# A helical minibinder against an Rrf2 family regulator

The target was a bacterial transcriptional regulator of the Rrf2 family. Its binding site combined a nonpolar patch, a neighbouring helix bearing acidic side chains and a loop near the C-terminus.

Target sequence: MLLSQRCEYAIRTALYLAAADRGGYVAVREISEALNIPRPFLAKTVQDLTGAGVFTSMRGPAGGLALARPAGQITLKEVVLAVDGADIFTECVLGLPGCGDRKPCPLHEQWAPARARVHDMFAGATLADTAARTLAGDFRLALAREAA

The starting design was a 93-residue minibinder of four helices, the first of which supplied most of the interface.

Starting sequence: NNLNAKIFAIYNFGQRAIEAGGKSARLDRKLAYARRLLERLERRYRGKDRRMVRKIRRVKRLLRRVERAVKKGTLTRKKLRRIARRMLRIARA

All structures and outcomes described here were computed, not measured. Each variant was made from, and compared with, the best design so far, called the template.

## The end of helix 1 and the target's C-terminal loop

Changing binder Arg16 to Gln gave a predicted gain in affinity. The arginine had rested against target Asn36 and formed a salt bridge with Glu146. Glutamine gave up that bridge, but hydrogen-bonded to target Asn36 and the Ala34 backbone and lay against Leu143 and Ala144. Its shorter, neutral side chain, which can both donate and accept hydrogen bonds, probably suited this junction better. The variant became the template.

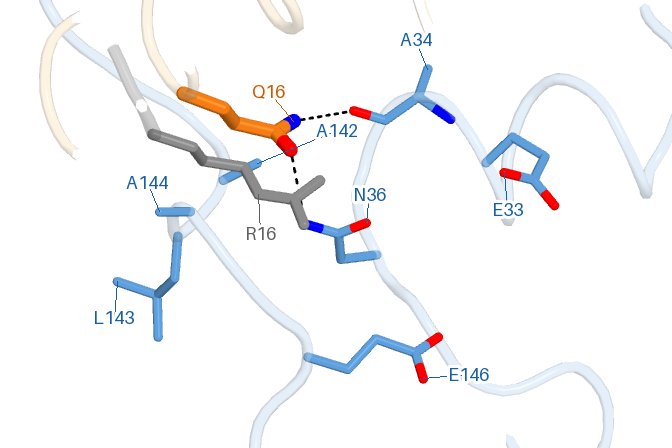
Binder Arg16 to Gln near target Ala34, Asn36, Leu143, Ala144 and Glu146, with the old side chain gray, the new one orange and target residues blue. These views use one predicted model apiece and draw its polar contacts as dashes; a bond that most other predictions lack is treated as absent in the text.

The Glu19 to Gly variant of the binder lost affinity in the model. Glutamate had formed a salt bridge with target Arg140, whereas glycine only grazed Ala144 and Ala147. Losing the charge pair was a likely cause, and glycine may also have loosened the helix. Glu19 was retained.

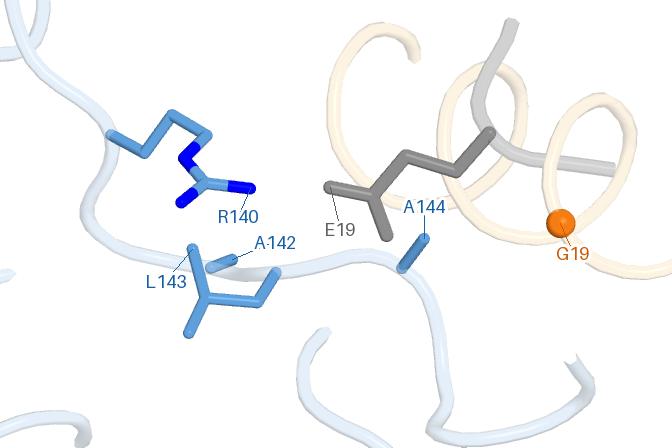
Binder Glu19 to Gly beside target Arg140 and Ala144.

## The Glu30 edge of the site and binder helix 3

With binder Lys6 changed to Asn, predicted binding came out far weaker than for the template. Lysine had lain against target Glu30 and formed a salt bridge with it, but the variant had no reliable placement on the target. Asparagine lacks both the reach and the charge of lysine, which may explain why. The edit was discarded.

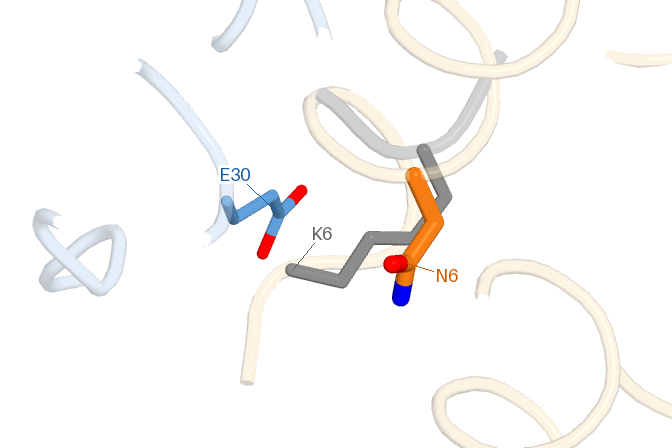
Binder Lys6 to Asn opposite target Glu30.

Changing binder Val70 to Ala left predicted binding about the same. Neither side chain at this helix 3 position made a lasting contact with the target, and the loss of a contact between binder Gln16 and target Leu143 had no evident cost. The template stayed as it was.

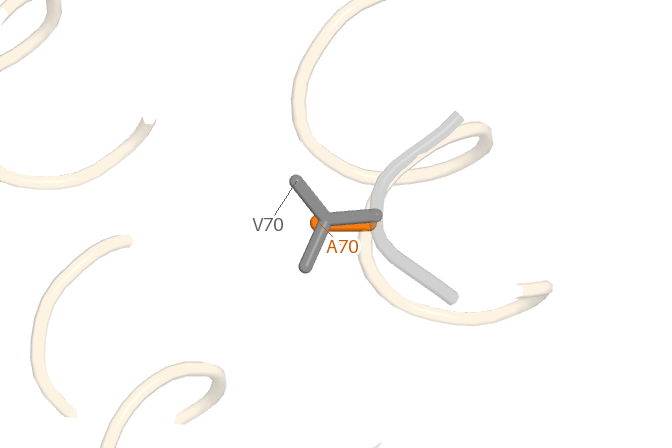
Binder Val70 to Ala, with no target residue close enough to be drawn.

## The nonpolar patch and its borders

Changing Phe8 to Glu left the binder, by prediction, holding the target far less tightly. The phenylalanine ring in helix 1 had nestled among target Tyr16, Ala19, Thr134 and Leu141, and without it the complex could not be modelled with confidence. A carboxylate there would have to shed water with no positive partner to compensate, a plausible reason for the loss. The variant was dropped.

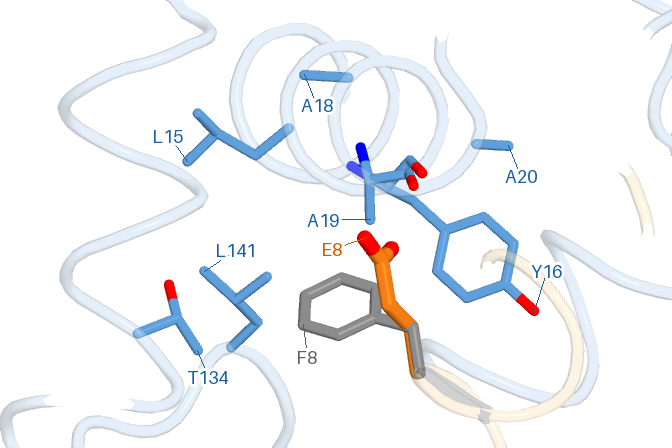
Binder Phe8 to Glu, laid onto the earlier design's pose, among target Tyr16, Ala19, Thr134 and Leu141.

A variant combining binder Lys6 to Phe, Tyr11 to His, Tyr33 to Met and Arg85 to Glu showed a large predicted loss of affinity. In the template, Lys6 had paired with target Glu30, and Tyr33 had covered Glu30 and Glu33. Tyr11 had touched target Leu135 and hydrogen-bonded to Asp138 and the Thr134 backbone, while Arg85 had bonded to the Ala136 backbone. No dependable arrangement emerged for the variant. Removing Lys6 again may have been enough, but the effects could not be separated, and none of the edits was kept.

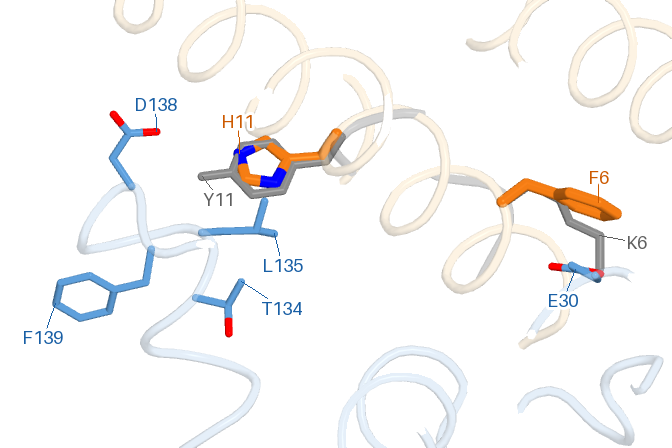
Binder Tyr11 to His and Lys6 to Phe, laid onto the earlier design's pose, with target Glu30, Thr134, Leu135 and Asp138.

The Phe8 to Met variant of the binder gained predicted affinity. Methionine kept the ring's contacts with target Tyr16, Ala19, Thr134 and Leu141 and also reached Leu135. Nearby, binder Asn4 and Ala5 settled against target Ala19 and Tyr16, respectively. Together with the glutamate result, this suggested that the patch needed a nonpolar side chain and accommodated a flexible one better than a rigid ring. Met8 was carried forward.

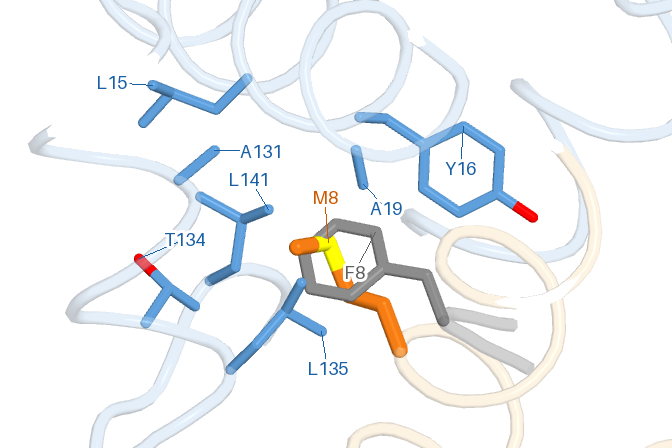
Binder Phe8 to Met among target Tyr16, Ala19, Thr134, Leu135 and Leu141.

With binder Asn12 to Leu, Glu39 to Arg, Leu41 to Met and Val66 to Ile, modelled binding came out stronger than for the template. Only position 12 touched the target consistently: asparagine had met Ala142, whereas leucine lay against Tyr16. One helical turn from binder Met8, leucine could have extended the nonpolar face, although the edits in helices 2 and 3 may have contributed indirectly. All four entered the template.

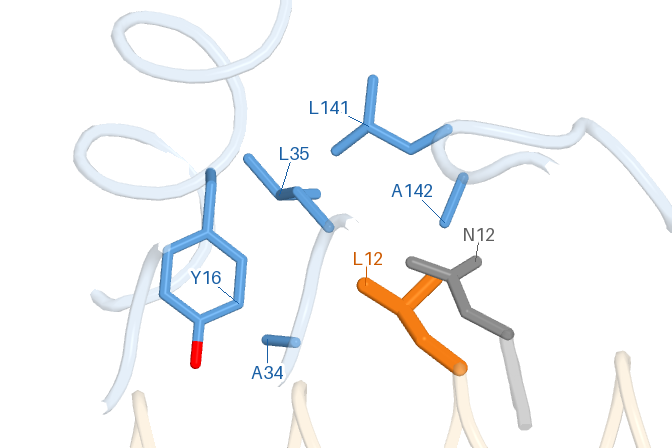
Binder Asn12 to Leu near target Tyr16, Leu141 and Ala142.

Introducing binder Phe13 to Tyr, Gln15 to Ser, Glu19 to Met and Arg77 to Tyr sharply lowered predicted binding. Tyr13 still covered target Glu33 and Ala34, but Ser15 lost glutamine's hydrogen bond to the Phe139 backbone. Met19 and Tyr77 remained against target Arg140 and Asp138, respectively, without the former salt bridges. The loop's polar partners thus seemed important, though no single edit could be blamed. The variant was set aside.

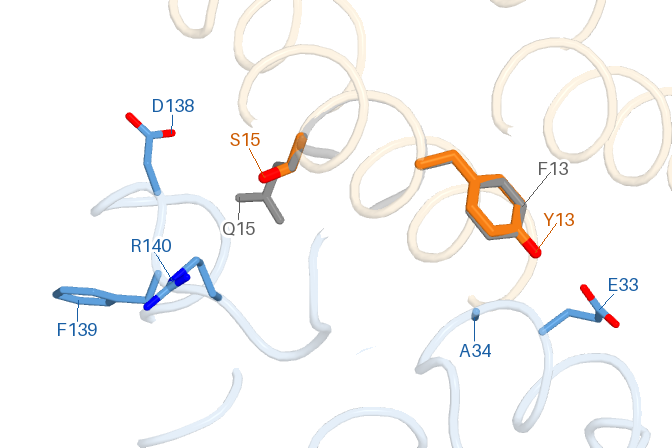
Binder Phe13 to Tyr and Gln15 to Ser, with target Glu33, Ala34, Phe139 and Arg140.

## The binder's N-terminal turns

Changing Ala5 to Ile probably left the binder much less tightly bound, according to the model. Alanine had sat against target Tyr16 and Val26, with its backbone hydrogen-bonded to Tyr16. Isoleucine kept these contacts and added Ala19 and Ala20, but binder Asn2 lost its hold on target Gly24 and Val26. The branched side chain may have been too bulky for this close approach, so that more contact did not mean a better fit. Ala5 was retained.

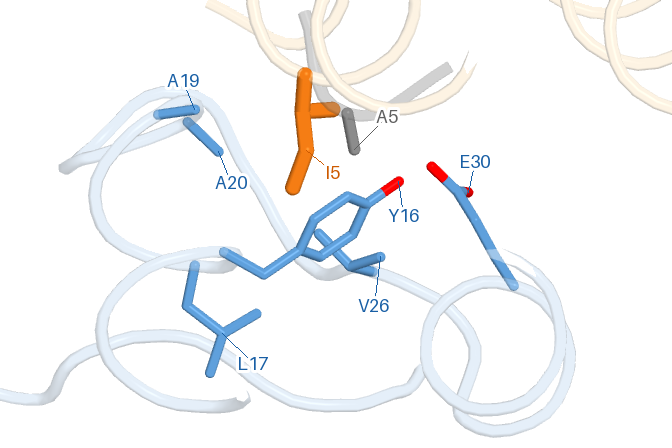
Binder Ala5 to Ile among target Tyr16, Ala19, Ala20 and Val26.

Combining binder Ala5 to Pro, Leu12 to Asp, Phe13 to Leu and Lys30 to Gln produced a large predicted loss of affinity. Ala5 and Leu12 had contacted target Tyr16, Phe13 had covered Glu33 and Ala34, and Lys30 had bonded to Glu33 and Asn36. The variant's position on the target was too uncertain to interpret. Proline cannot donate a backbone hydrogen bond, aspartate would bring charge to the nonpolar patch, and glutamine cannot form a salt bridge, so several causes were possible. The template was unchanged.

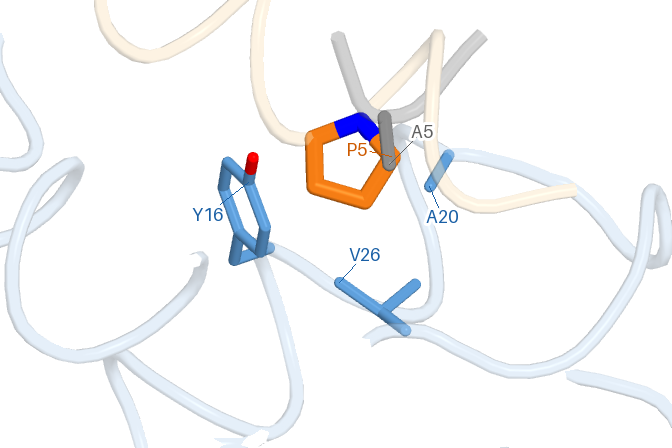
Binder Ala5 to Pro, laid onto the earlier design's pose, near target Tyr16, Ala20 and Val26.

The Asn2 to Tyr variant of the binder lost much of its predicted affinity. Asparagine had hydrogen-bonded to the backbone of target Ala20 and Gly24. Tyrosine instead lay along Gly23, Gly24 and Tyr25 and bonded to the Tyr25 backbone, while binder Ala5 shifted from target Val26 to Ala20. A compact amide appeared to suit this loop's exposed backbone better than a large ring. The edit was not kept.

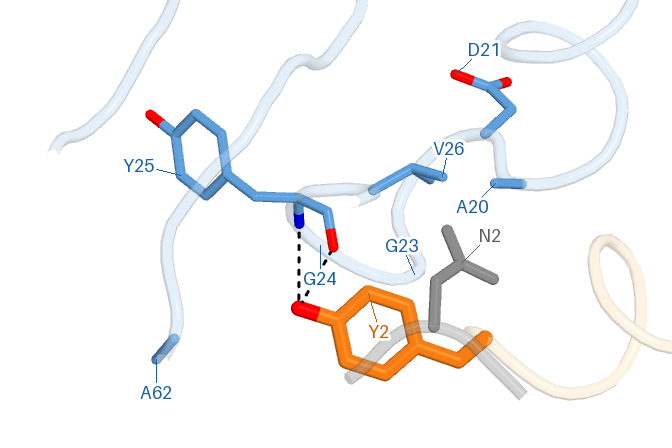
Binder Asn2 to Tyr beside target Ala20, Gly23, Gly24 and Tyr25.

## The Glu33 to Asn36 stretch and binder helix 4

With binder Phe13 changed to Leu, this time alone, computed binding came out far weaker than for the template. The ring had lain across target Glu33 and Ala34, which leucine scarcely reached. Nonpolar character alone was apparently insufficient, and the surface seemed to need the length and flat face of an aromatic side chain. Phe13 stayed.

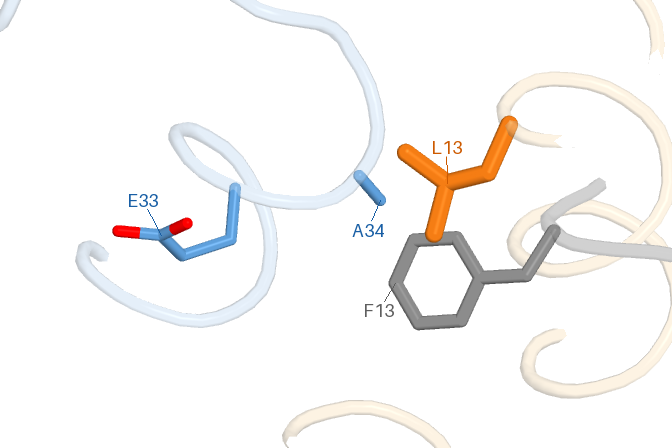
Binder Phe13 to Leu opposite target Glu33 and Ala34.

Changing binder Arg92 to Asn raised predicted binding. Neither residue, at the end of helix 4, maintained contact with the target. Elsewhere, binder Asn4 and Ala5 regained contact with target Ala19 and Ala20, and Asn2 switched its backbone partners from Ala20 and Gly24 to Gly23. These distant shifts did not clearly explain the gain. The variant became the template.

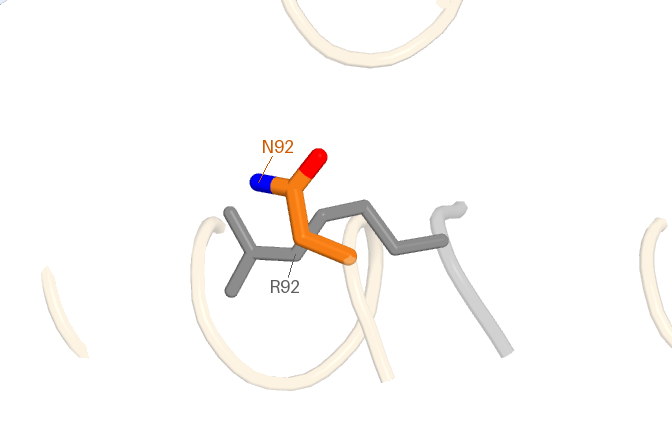
Binder Arg92 to Asn, with no target residue close enough to be drawn.

Together, Ala9 to Phe, Leu12 to Met, Phe13 to Ile and Lys30 to Arg left the binder far less tightly bound in the prediction. Position 9 moved from target Tyr16 to Glu30, Glu33 and Ala34, while Met12 kept leucine's contact with Leu141 and added Tyr16. Ile13 only brushed target Glu33, and Arg30 kept the hydrogen bonds to Glu33 and Asn36 but lost the salt bridge. Binder Tyr33 also parted from target Glu30. The result echoed the earlier removal of the ring at position 13, without isolating it. None of these edits was adopted.

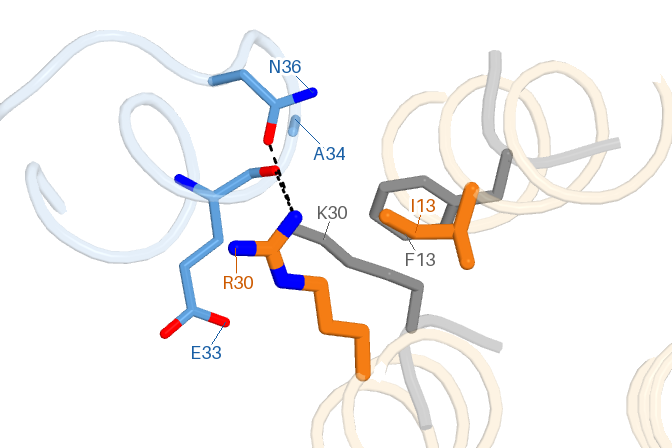
Binder Lys30 to Arg and Phe13 to Ile near target Glu33, Ala34 and Asn36.

Changing binder Gln16 to Asn gave a predicted loss of affinity. Both amides touched target Ala144, but asparagine hydrogen-bonded to the Leu143 backbone instead of to Asn36. Being one methylene shorter, it probably could not span the gap between the target's C-terminal loop and Asn36. Gln16 was retained.

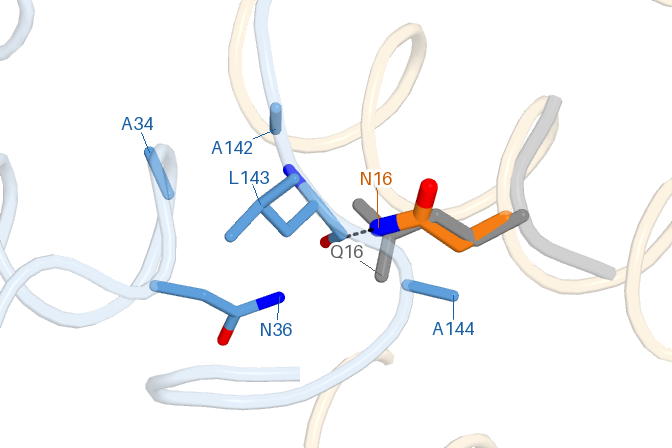
Binder Gln16 to Asn near target Asn36, Leu143 and Ala144.

## What the predictions favored at this site

The best design was the template that emerged from Arg92 to Asn. It also carried Phe8 to Met, Asn12 to Leu, Arg16 to Gln, Glu39 to Arg, Leu41 to Met and Val66 to Ile. Its interface was confidently modelled, and its predicted binding was far stronger than that of the starting design.

Final sequence: NNLNAKIMAIYLFGQQAIEAGGKSARLDRKLAYARRLLRRMERRYRGKDRRMVRKIRRVKRLLRRIERAVKKGTLTRKKLRRIARRMLRIANA

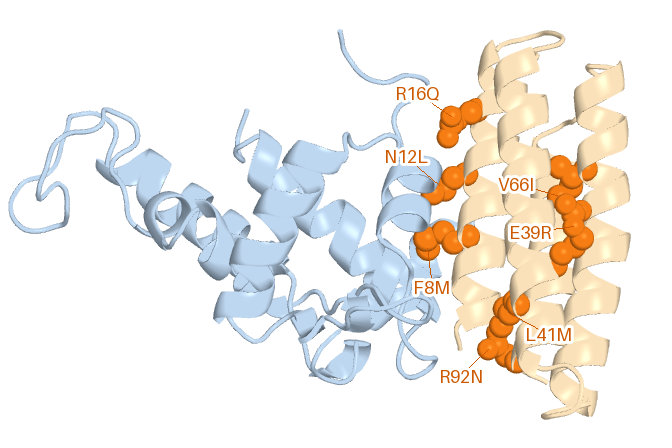
The final complex, with the target pale blue, the binder pale orange and side chains that differ from the start shown as orange spheres.

Helix 1 carried most of the interface. Against the patch around target Tyr16, Ala19 and Leu135, the predictions favored a flexible nonpolar side chain at binder position 8 and a small one at position 5. Leucine at position 12 was also favored, though only as part of a combined change. Target Glu33 and Ala34 were best covered by phenylalanine at binder position 13.

Around this core, the predictions favored polar partners of matching length and charge: binder Asn2 for the loop around target Gly23, Lys6 for Glu30, Gln16 for Asn36 and Glu19 for Arg140. Binder Gln15, Lys30 and Tyr33 supported the rim, but were changed only alongside other edits. The changes to avoid were a negative charge at binder position 8, added bulk at positions 2 and 5, a smaller aliphatic residue at position 13, a shorter amide at position 16 and removal of the salt bridges made by Lys6 and Glu19.